Q: The most distinctive residue of this site is a target aspartate that two binder arginines share. The target is a DUF6301 family protein from Buchananella hordeovulneris, and the binder is a 66-residue minibinder.
Target sequence: MNDFRILSSERCLALIRAWVHARWPLTLEQGVVIAKQLEWKPSNVRTNLFCSDLAEADEADSRMTVVDGMVLRVSFPLSSIADEEKAFTLMICELVEQVEELLVKEWGEPYRDADRSGIRSSQWELCSGVTVRISWDRTTADASVWSPELTALMKESGSGE
Starting binder sequence: MRRRERPEKIAFALAADLDDPRAQRRSRSAYVRLRIRDEDGNLTGTLEAYVEDGEINLSFKLVEKE

The two are predicted to dock like this:
């Protein structure tokens, strides 16, 4: 039996807010401090990789995307990965709804999208210039927080990532 | 490194992130496009990265100007 795990909505918000309220621009060193405060375990492979609450042993599931010592994006899971089409879709959707309800009250309506693969996303561009993206499908939910620099670049490039 | 090379490094870093199984799930139809501009702001090229059939594809295209 596969062990499916999912974060509480409170933990999801704590993670998202920690990165949103970081001092941007954020250095790799500063990002490592935040990750440790979130109780993510450092990977022994690379300094920008971490094991979150949801990681399996020795598998990093969270990362900082770093260029020239500066953090561009932080990506982390909100759930583990379910074995395909199990009943976990409801748990994932309920979590996303709970998290989004609270974020909508604070940040307003997100830009919502669904791609050809059935992956759905909600995205907020905040006044600070930071972007928050939540992506989910029937088997997993993930979040990412983008630096103001990356946000600006993605708007100019027209990328949907 | 010059400022104009930084967007290229960013695009490559984002493309390299796609080599992550979780990123591939989120990015199965994801698309990264970086527009490369000269000092006057004119578009001179586009770097694209995307996932297709579980593989990362990178392409660089020069903008043809009439």
């Amino acid at each position: 039996m596969n062990d499916f795990r999912i974060l509480s909505s409170e933990r999801c918000l704590a993670l998202i807010r920690a990165w949103v309220h970081a001092r941007w621009p954020l250095t790799l060193e500063q990002g490592v401090v935040i990750a440790k405060q979130l109780e993510w375990k450092p990977s022994n492979v690379r300094t920008n990789l971490f094991c979150s609450d949801l990681a399996e042993a020795d598998e990093a599931d969270s990362r900082m995307t770093v260029v020239d010592g500066m953090v561009l994006r932080v990506s982390f899971p909100l759930s583990s990965i379910a074995d395909e089409e199990k009943a976990f879709t409801l748990m994932i959707c309920e979590l996303v709804e709970q998290v989004e309800e609270l974020l909508v009250k604070e940040w307003g309506e997100p830009y919502r999208d669904a791609d050809r693969s059935g992956i759905r996303s909600s995205q907020w561009e905040l006044c600070s210039g930071v972007t928050v993206r939540i992506s989910w499908d029937r088997t997993t939910a993930d979040a990412s927080v983008w630096s103001p620099e990356l946000t600006a670049l993605m708007k100019e490039s027209g990328s949907g990532e | 490194m010059r400022r104009r090379e930084r967007p290229e490094k960013i695009a490559f870093a984002l493309a390299a992130d796609l080599d992550d199984p979780r990123a591939q799930r989120r990015s199965r139809s994801a698309y990264v496009r970086l527009r490369i501009r000269d000092e006057d702001g004119n578009l001179t090229g586009t770097l694209e990265a995307y996932v297709e059939d579980g593989e990362i594809n990178l392409s660089f295209k020069l903008v043809e100007k009439e």
What surrounds that aspartate?

A: It is target D142. From the binder's second helix, R22 and R26 both form salt bridges with it, and R22 also packs on target P77 and I81. In the first helix, I10 sits on target V67, L72 and L153, R6 pairs with acidic D68 and E149, K9 pairs with D68, and D17 pairs with R63 and R73. The binder's first strand runs past target L153 to S157. Structures and outcomes alike are computed here, not measured, so whether any design really binds is unknown.

Q: Round one makes three substitutions: I to L at position 10 in the first helix, D to A at position 20 in the loop after it, and R to F at position 35 in the first strand. What happens?

A: The variant is predicted to be deleterious, and the working design stays as it is. Before the change, I10 packs on target V67, L72 and L153, D20 pairs with R63, and R35 hydrogen-bonds to the backbone of E156 and S157. The variant has no reliable modelled placement, so the contacts cannot explain the drop or say which substitution causes it.

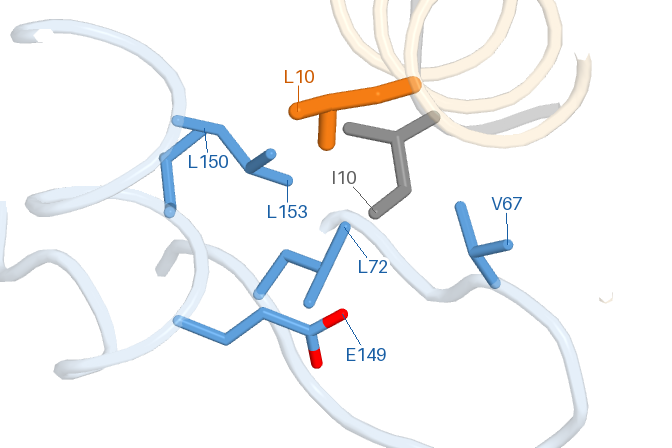
I to L at position 10, old side chain gray and new one orange, near target V67, L72, E149, L150 and L153 in blue. The close-ups each come from a single predicted structure, whose polar contacts are dashed; the text counts only contacts that most of the models share.

Q: Next come K to R at position 9, in the first helix, and S to G at position 27, in a loop. Does this pair help?

A: It ranks higher in the predictions and becomes the working design. K9 packs on target V67 and pairs with D68; R9 keeps the salt bridge but not the packing. Position 27 has no steady contact either way. Arginine preserves the positive charge that suits D68, but the contacts don't show where the gain comes from.

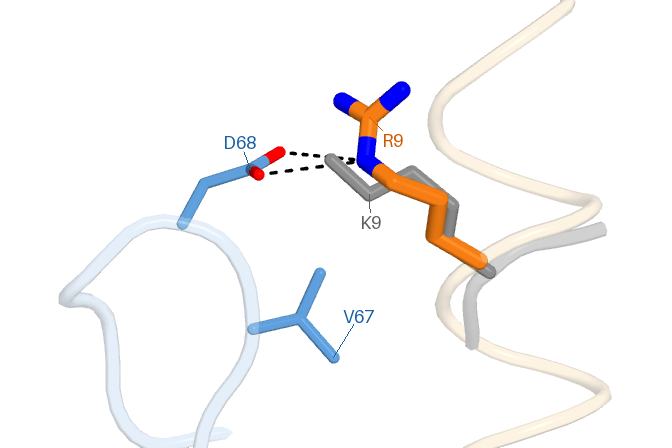
K to R at position 9, beside target V67 and D68.

Q: Now a single substitution, R to Y at position 6, near the start of the first helix?

A: Predicted affinity falls, so it is not carried forward. R6 forms salt bridges with target D68 and E149. Y6 packs on both and on V67, and hydrogen-bonds to E149, while binder D17 newly packs on R63. Losing a positive charge beside two acids is a possible cost in this background.

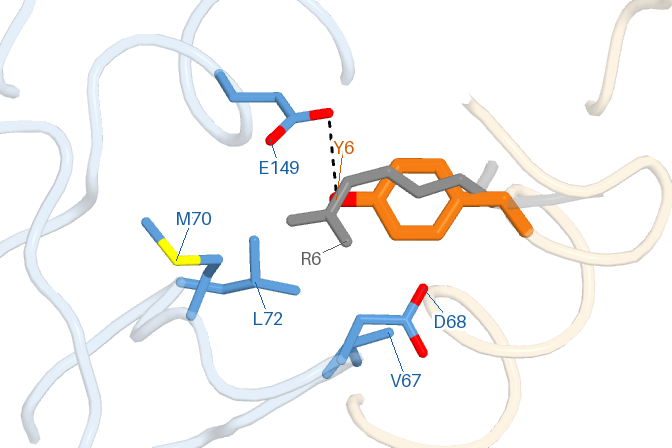
R to Y at position 6, with target V67, D68, M70, L72 and E149.

Q: What about R to L at position 26, in the second helix, with Y to N at position 31, in the first strand?

A: The pair ranks lower, and the working design is kept. R26 packs on target I119, hydrogen-bonds to S135 and pairs with D137 and D142, whereas Y31 only grazes S159 and E161. The variant's pose is too uncertain to read, but leucine cannot replace a charge facing two aspartates, which probably hurts.

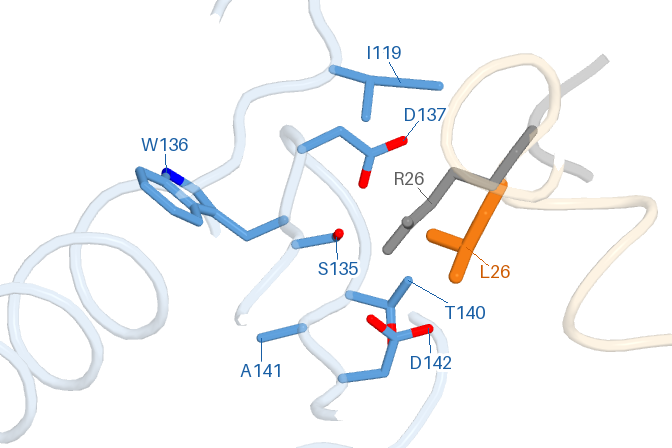
R to L at position 26, around target I119, S135, W136, D137, T140, A141 and D142.

Q: The next round combines R to I at position 22 and R to A at position 26, both in the second helix, with V to H at position 32 in the first strand?

A: This is predicted to be strongly deleterious, so nothing changes in the working design. R22 packs on target P77 and I81, hydrogen-bonds to T140 and the backbone of S79, and pairs with D142, which R26 also holds. V32 has no steady contact. No trustworthy pose exists for the variant, though removing both positive charges near D142 likely contributes.

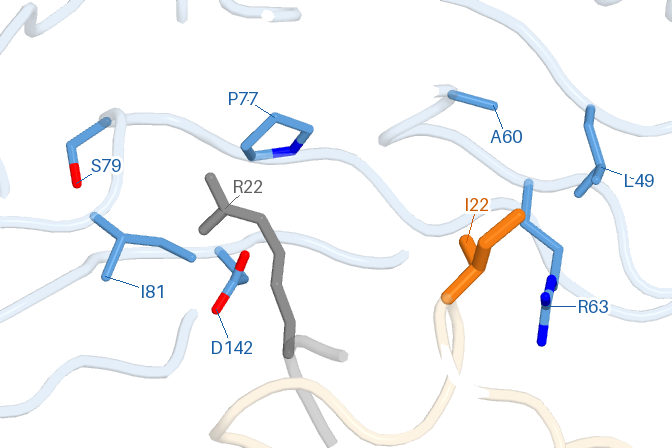
R to I at position 22, laid onto the earlier design's pose, near target L49, A60, R63, P77, S79, I81 and D142.

Q: And L to Q at position 34, in the first strand, on its own?

A: Predicted affinity falls, and leucine stays. L34 packs on target L153, while Q34 makes only slight contact with it, and the neighboring R35 loses its backbone hydrogen bond to S157. A polar side chain is probably a poorer match for L153.

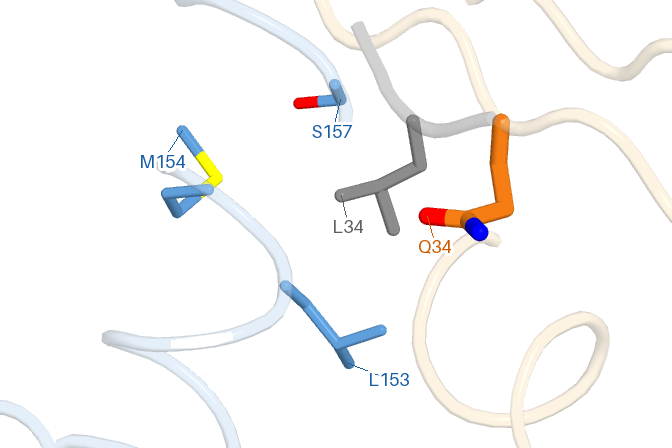
L to Q at position 34, facing target L153, M154 and S157.

Q: Then D to Y at position 20 in the loop, with R to M at position 22 and R to V at position 26 in the second helix?

A: Far lower in the predicted ranking; the working design stands. D20 touches target R63 only lightly, but R22 and R26 hold D142 along with their other partners. The variant cannot be placed with confidence. As before, neutral side chains can't supply the charge that D142 meets, a likely part of the loss.

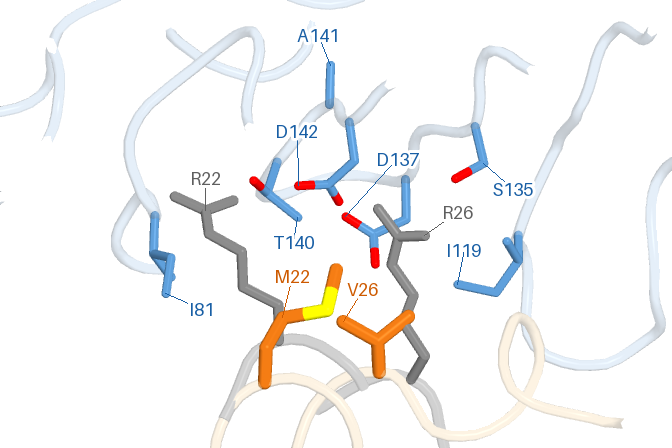
R to M at position 22 and R to V at position 26, laid onto the earlier design's pose, near target I81, I119, S135, D137, T140, A141 and D142.

Q: A to Q at position 13, in the first helix, is tried alone. How does it do?

A: It is predicted to be beneficial and is carried forward. A13 lightly touches target T65 and V67, and Q13 packs properly on V67. Binder D17 gains packing on R63 but loses its salt bridge with R73. The longer side chain probably helps by covering more of the surface.

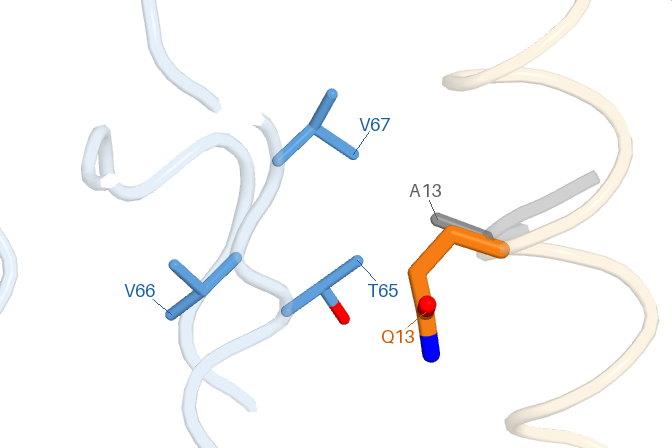
A to Q at position 13, near target T65, V66 and V67.

Q: Now P to I at position 7, in the first helix, and R to H at position 35, in the first strand?

A: Predicted affinity rises, and both enter the working design. P7 barely meets target L153, while I7 packs on it. H35 keeps the backbone hydrogen bond to S157 but loses the packing there. The added hydrophobic contact is a plausible source of the gain, though the two substitutions are not separated.

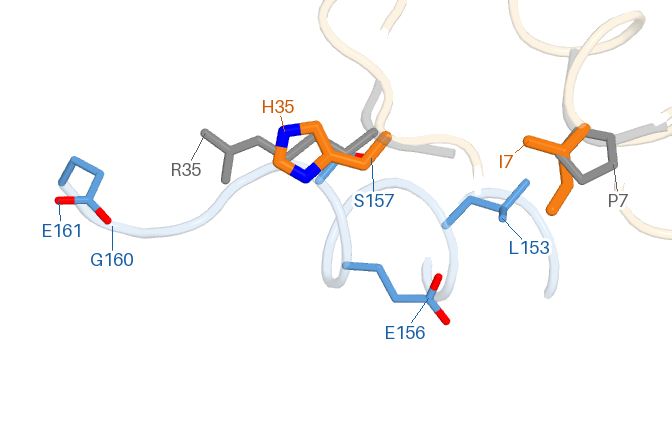
P to I at position 7 and R to H at position 35, near target L153, E156, S157, G160 and E161.

Q: R to Y at position 6 returns, this time with A to R at position 16, also in the first helix?

A: The pair ranks lower and is dropped. Y6 again gives up salt bridges with target D68 and E149 for packing on V67, D68 and E149 and a hydrogen bond to E149. R16, where alanine had no steady contact, lies near the like-charged R46, a possible penalty. Other contacts appear, including a D17 salt bridge with R73, without rescuing the prediction.

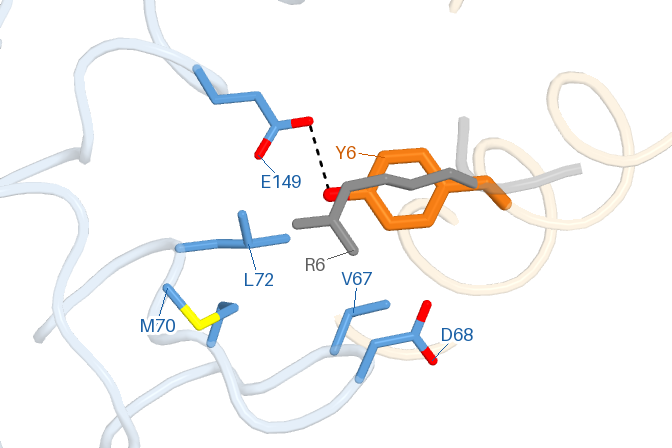
R to Y at position 6 in this second pairing, with target V67, D68, M70, L72 and E149.

Q: A to R at position 16 again, now with L to D at position 18, near the end of the first helix?

A: Predicted to be neutral, so the working design is unchanged. D18 forms a salt bridge with target R73, where L18 had no steady partner, while R16 again sits near R46. Perhaps the favorable and unfavorable charges offset each other, but this round cannot prove it.

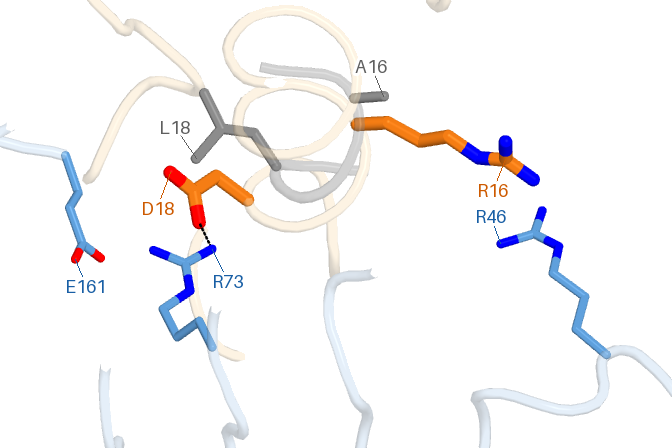
L to D at position 18 and A to R at position 16, near target R46, R73 and E161.

Q: What if L to D at position 18 is paired instead with D to N at position 20?

A: It ranks higher in the predictions, and both are carried forward. D18 again pairs with target R73. N20 packs on R63 in place of D20's salt bridge, and D17 loses its own salt bridge there. Elsewhere L14 packs on T65, P21 packs on E59, and R25 pairs with E59. The opposite charges at D18 and R73 probably help, but N20 may share the credit.

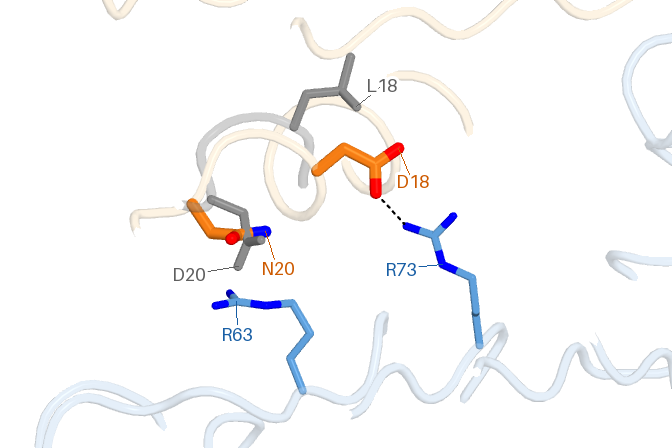
D to N at position 20 and L to D at position 18, beside target R63 and R73.

Q: Next, D to F at position 17 in the first helix, with R to Y at position 22 and R to L at position 26 in the second?

A: Strongly deleterious, by prediction, and not kept. D17 packs on target R63 and T65 and hydrogen-bonds to T65. R22 and R26 pair with D142, with R26 also reaching D137 and T140. The variant has no dependable pose; losing both arginine charges is again a likely factor, but the share of each substitution is unknown.

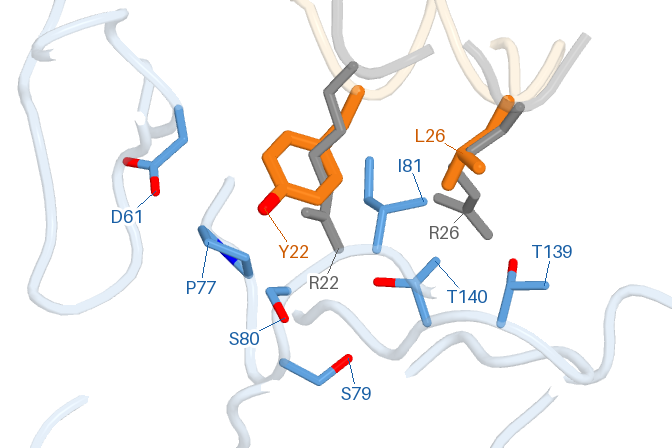
R to Y at position 22 and R to L at position 26, near target D61, P77, S79, S80, I81, T139 and T140.

Q: And R to I at position 9 with R to F at position 22?

A: Predicted affinity falls steeply, so both arginines remain. I9 packs on target V67 but loses the salt bridge with D68. F22 packs on D61 and I81 but loses D142, P77 and the hydrogen bonds to the backbone of S79 and A141. Both substitutions remove a charge that an acidic partner was using, probably at a cost.

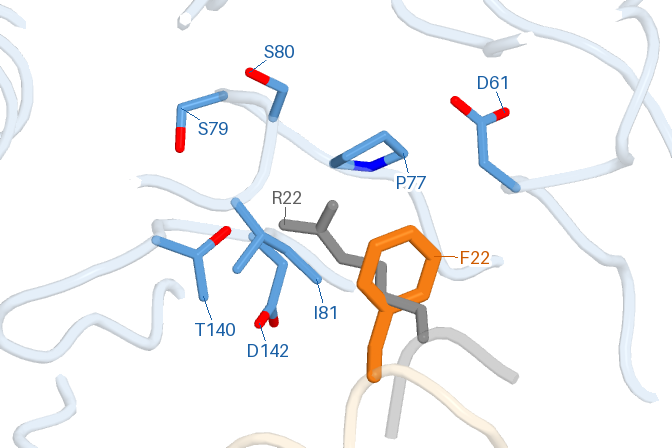
R to F at position 22, near target D61, P77, S79, S80, I81, T140 and D142.

Q: R to H at position 6, then, with N to W at position 20?

A: The pair ranks far lower and is set aside. H6 keeps a hydrogen bond to target E149 but no salt bridge with it or D68. W20 packs on D61 and R63, yet contacts with E59 from P21 and R25 disappear, as does Q13's packing on T65. Tryptophan's bulk may disturb these neighbors.

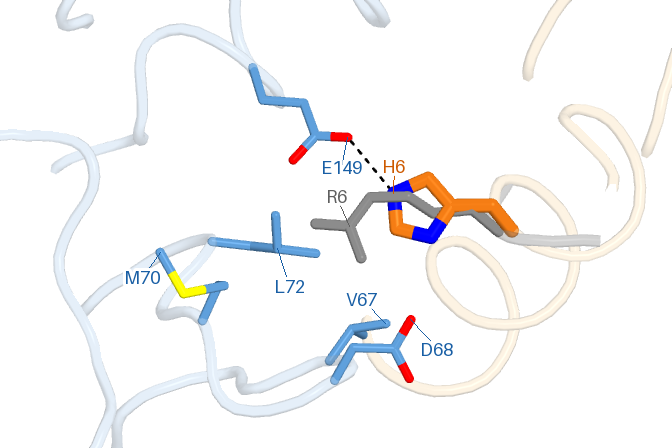
R to H at position 6, near target V67, D68, M70, L72 and E149.

Q: R to Y at position 6 once more, with S to K at position 29 in a loop and E to D at position 48 in the second strand?

A: This time it is predicted to be beneficial and becomes the working design. Y6 packs on target V67 and E149 and hydrogen-bonds to E149, while R9 still pairs with D68. Positions 29 and 48 have no steady contact before or after. L34 gains packing on M154, and H35 shifts its hydrogen bonding from S157 to L153. The contacts don't reveal whether the companions or the changed background make Y6 acceptable.

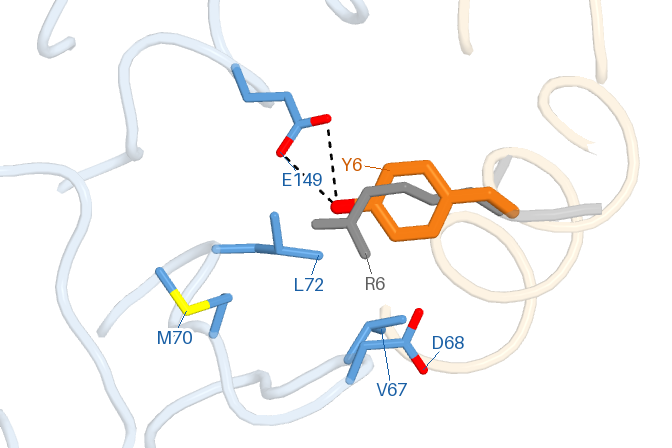
R to Y at position 6 in this later background, with target V67, D68, M70, L72 and E149.

Q: Which design ends up best overall?

A: The one from that last round, which is predicted to rank far above the start.
Final binder sequence: MRRREYIERIAFQLAADDDNPRAQRRGRKAYVRLHIRDEDGNLTGTLDAYVEDGEINLSFKLVEKE

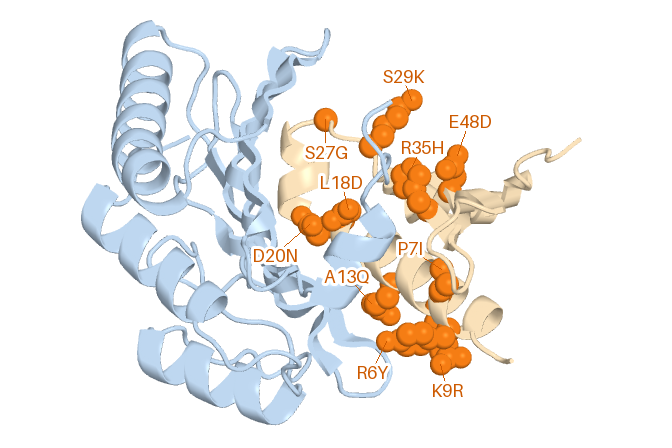
The whole final complex, target pale blue and binder pale orange, with side chains that differ from the start as orange spheres.

Q: So what does this target want from a binder?

A: The predictions favor positive charge from the second helix: R22 and R26 meet D142, and every round replacing either with a neutral residue ranks lower, though always alongside other substitutions. In the first helix, R9 suits D68, while I7 and I10 offer hydrophobic cover for L153, with I10 also reaching V67 and L72. Q13 is the clearest gain there, since it was tested alone. Near the helix's end, D18 suits R73, and D17 is best left polar and acidic beside T65 and R63. N20 is favored in its pairing, whereas bulky aromatics at 20 appear only in rounds that fall far.

In the first strand, position 34 wants a hydrophobic side chain against L153, and H35 works through hydrogen bonds to the target's backbone. Position 6 depends on context: tyrosine ranks lower twice, then higher in a later background with new companions. What to avoid is neutral side chains opposite D142, a polar one against L153, and added positive charge near R46, which brought no gain in either round that tried it.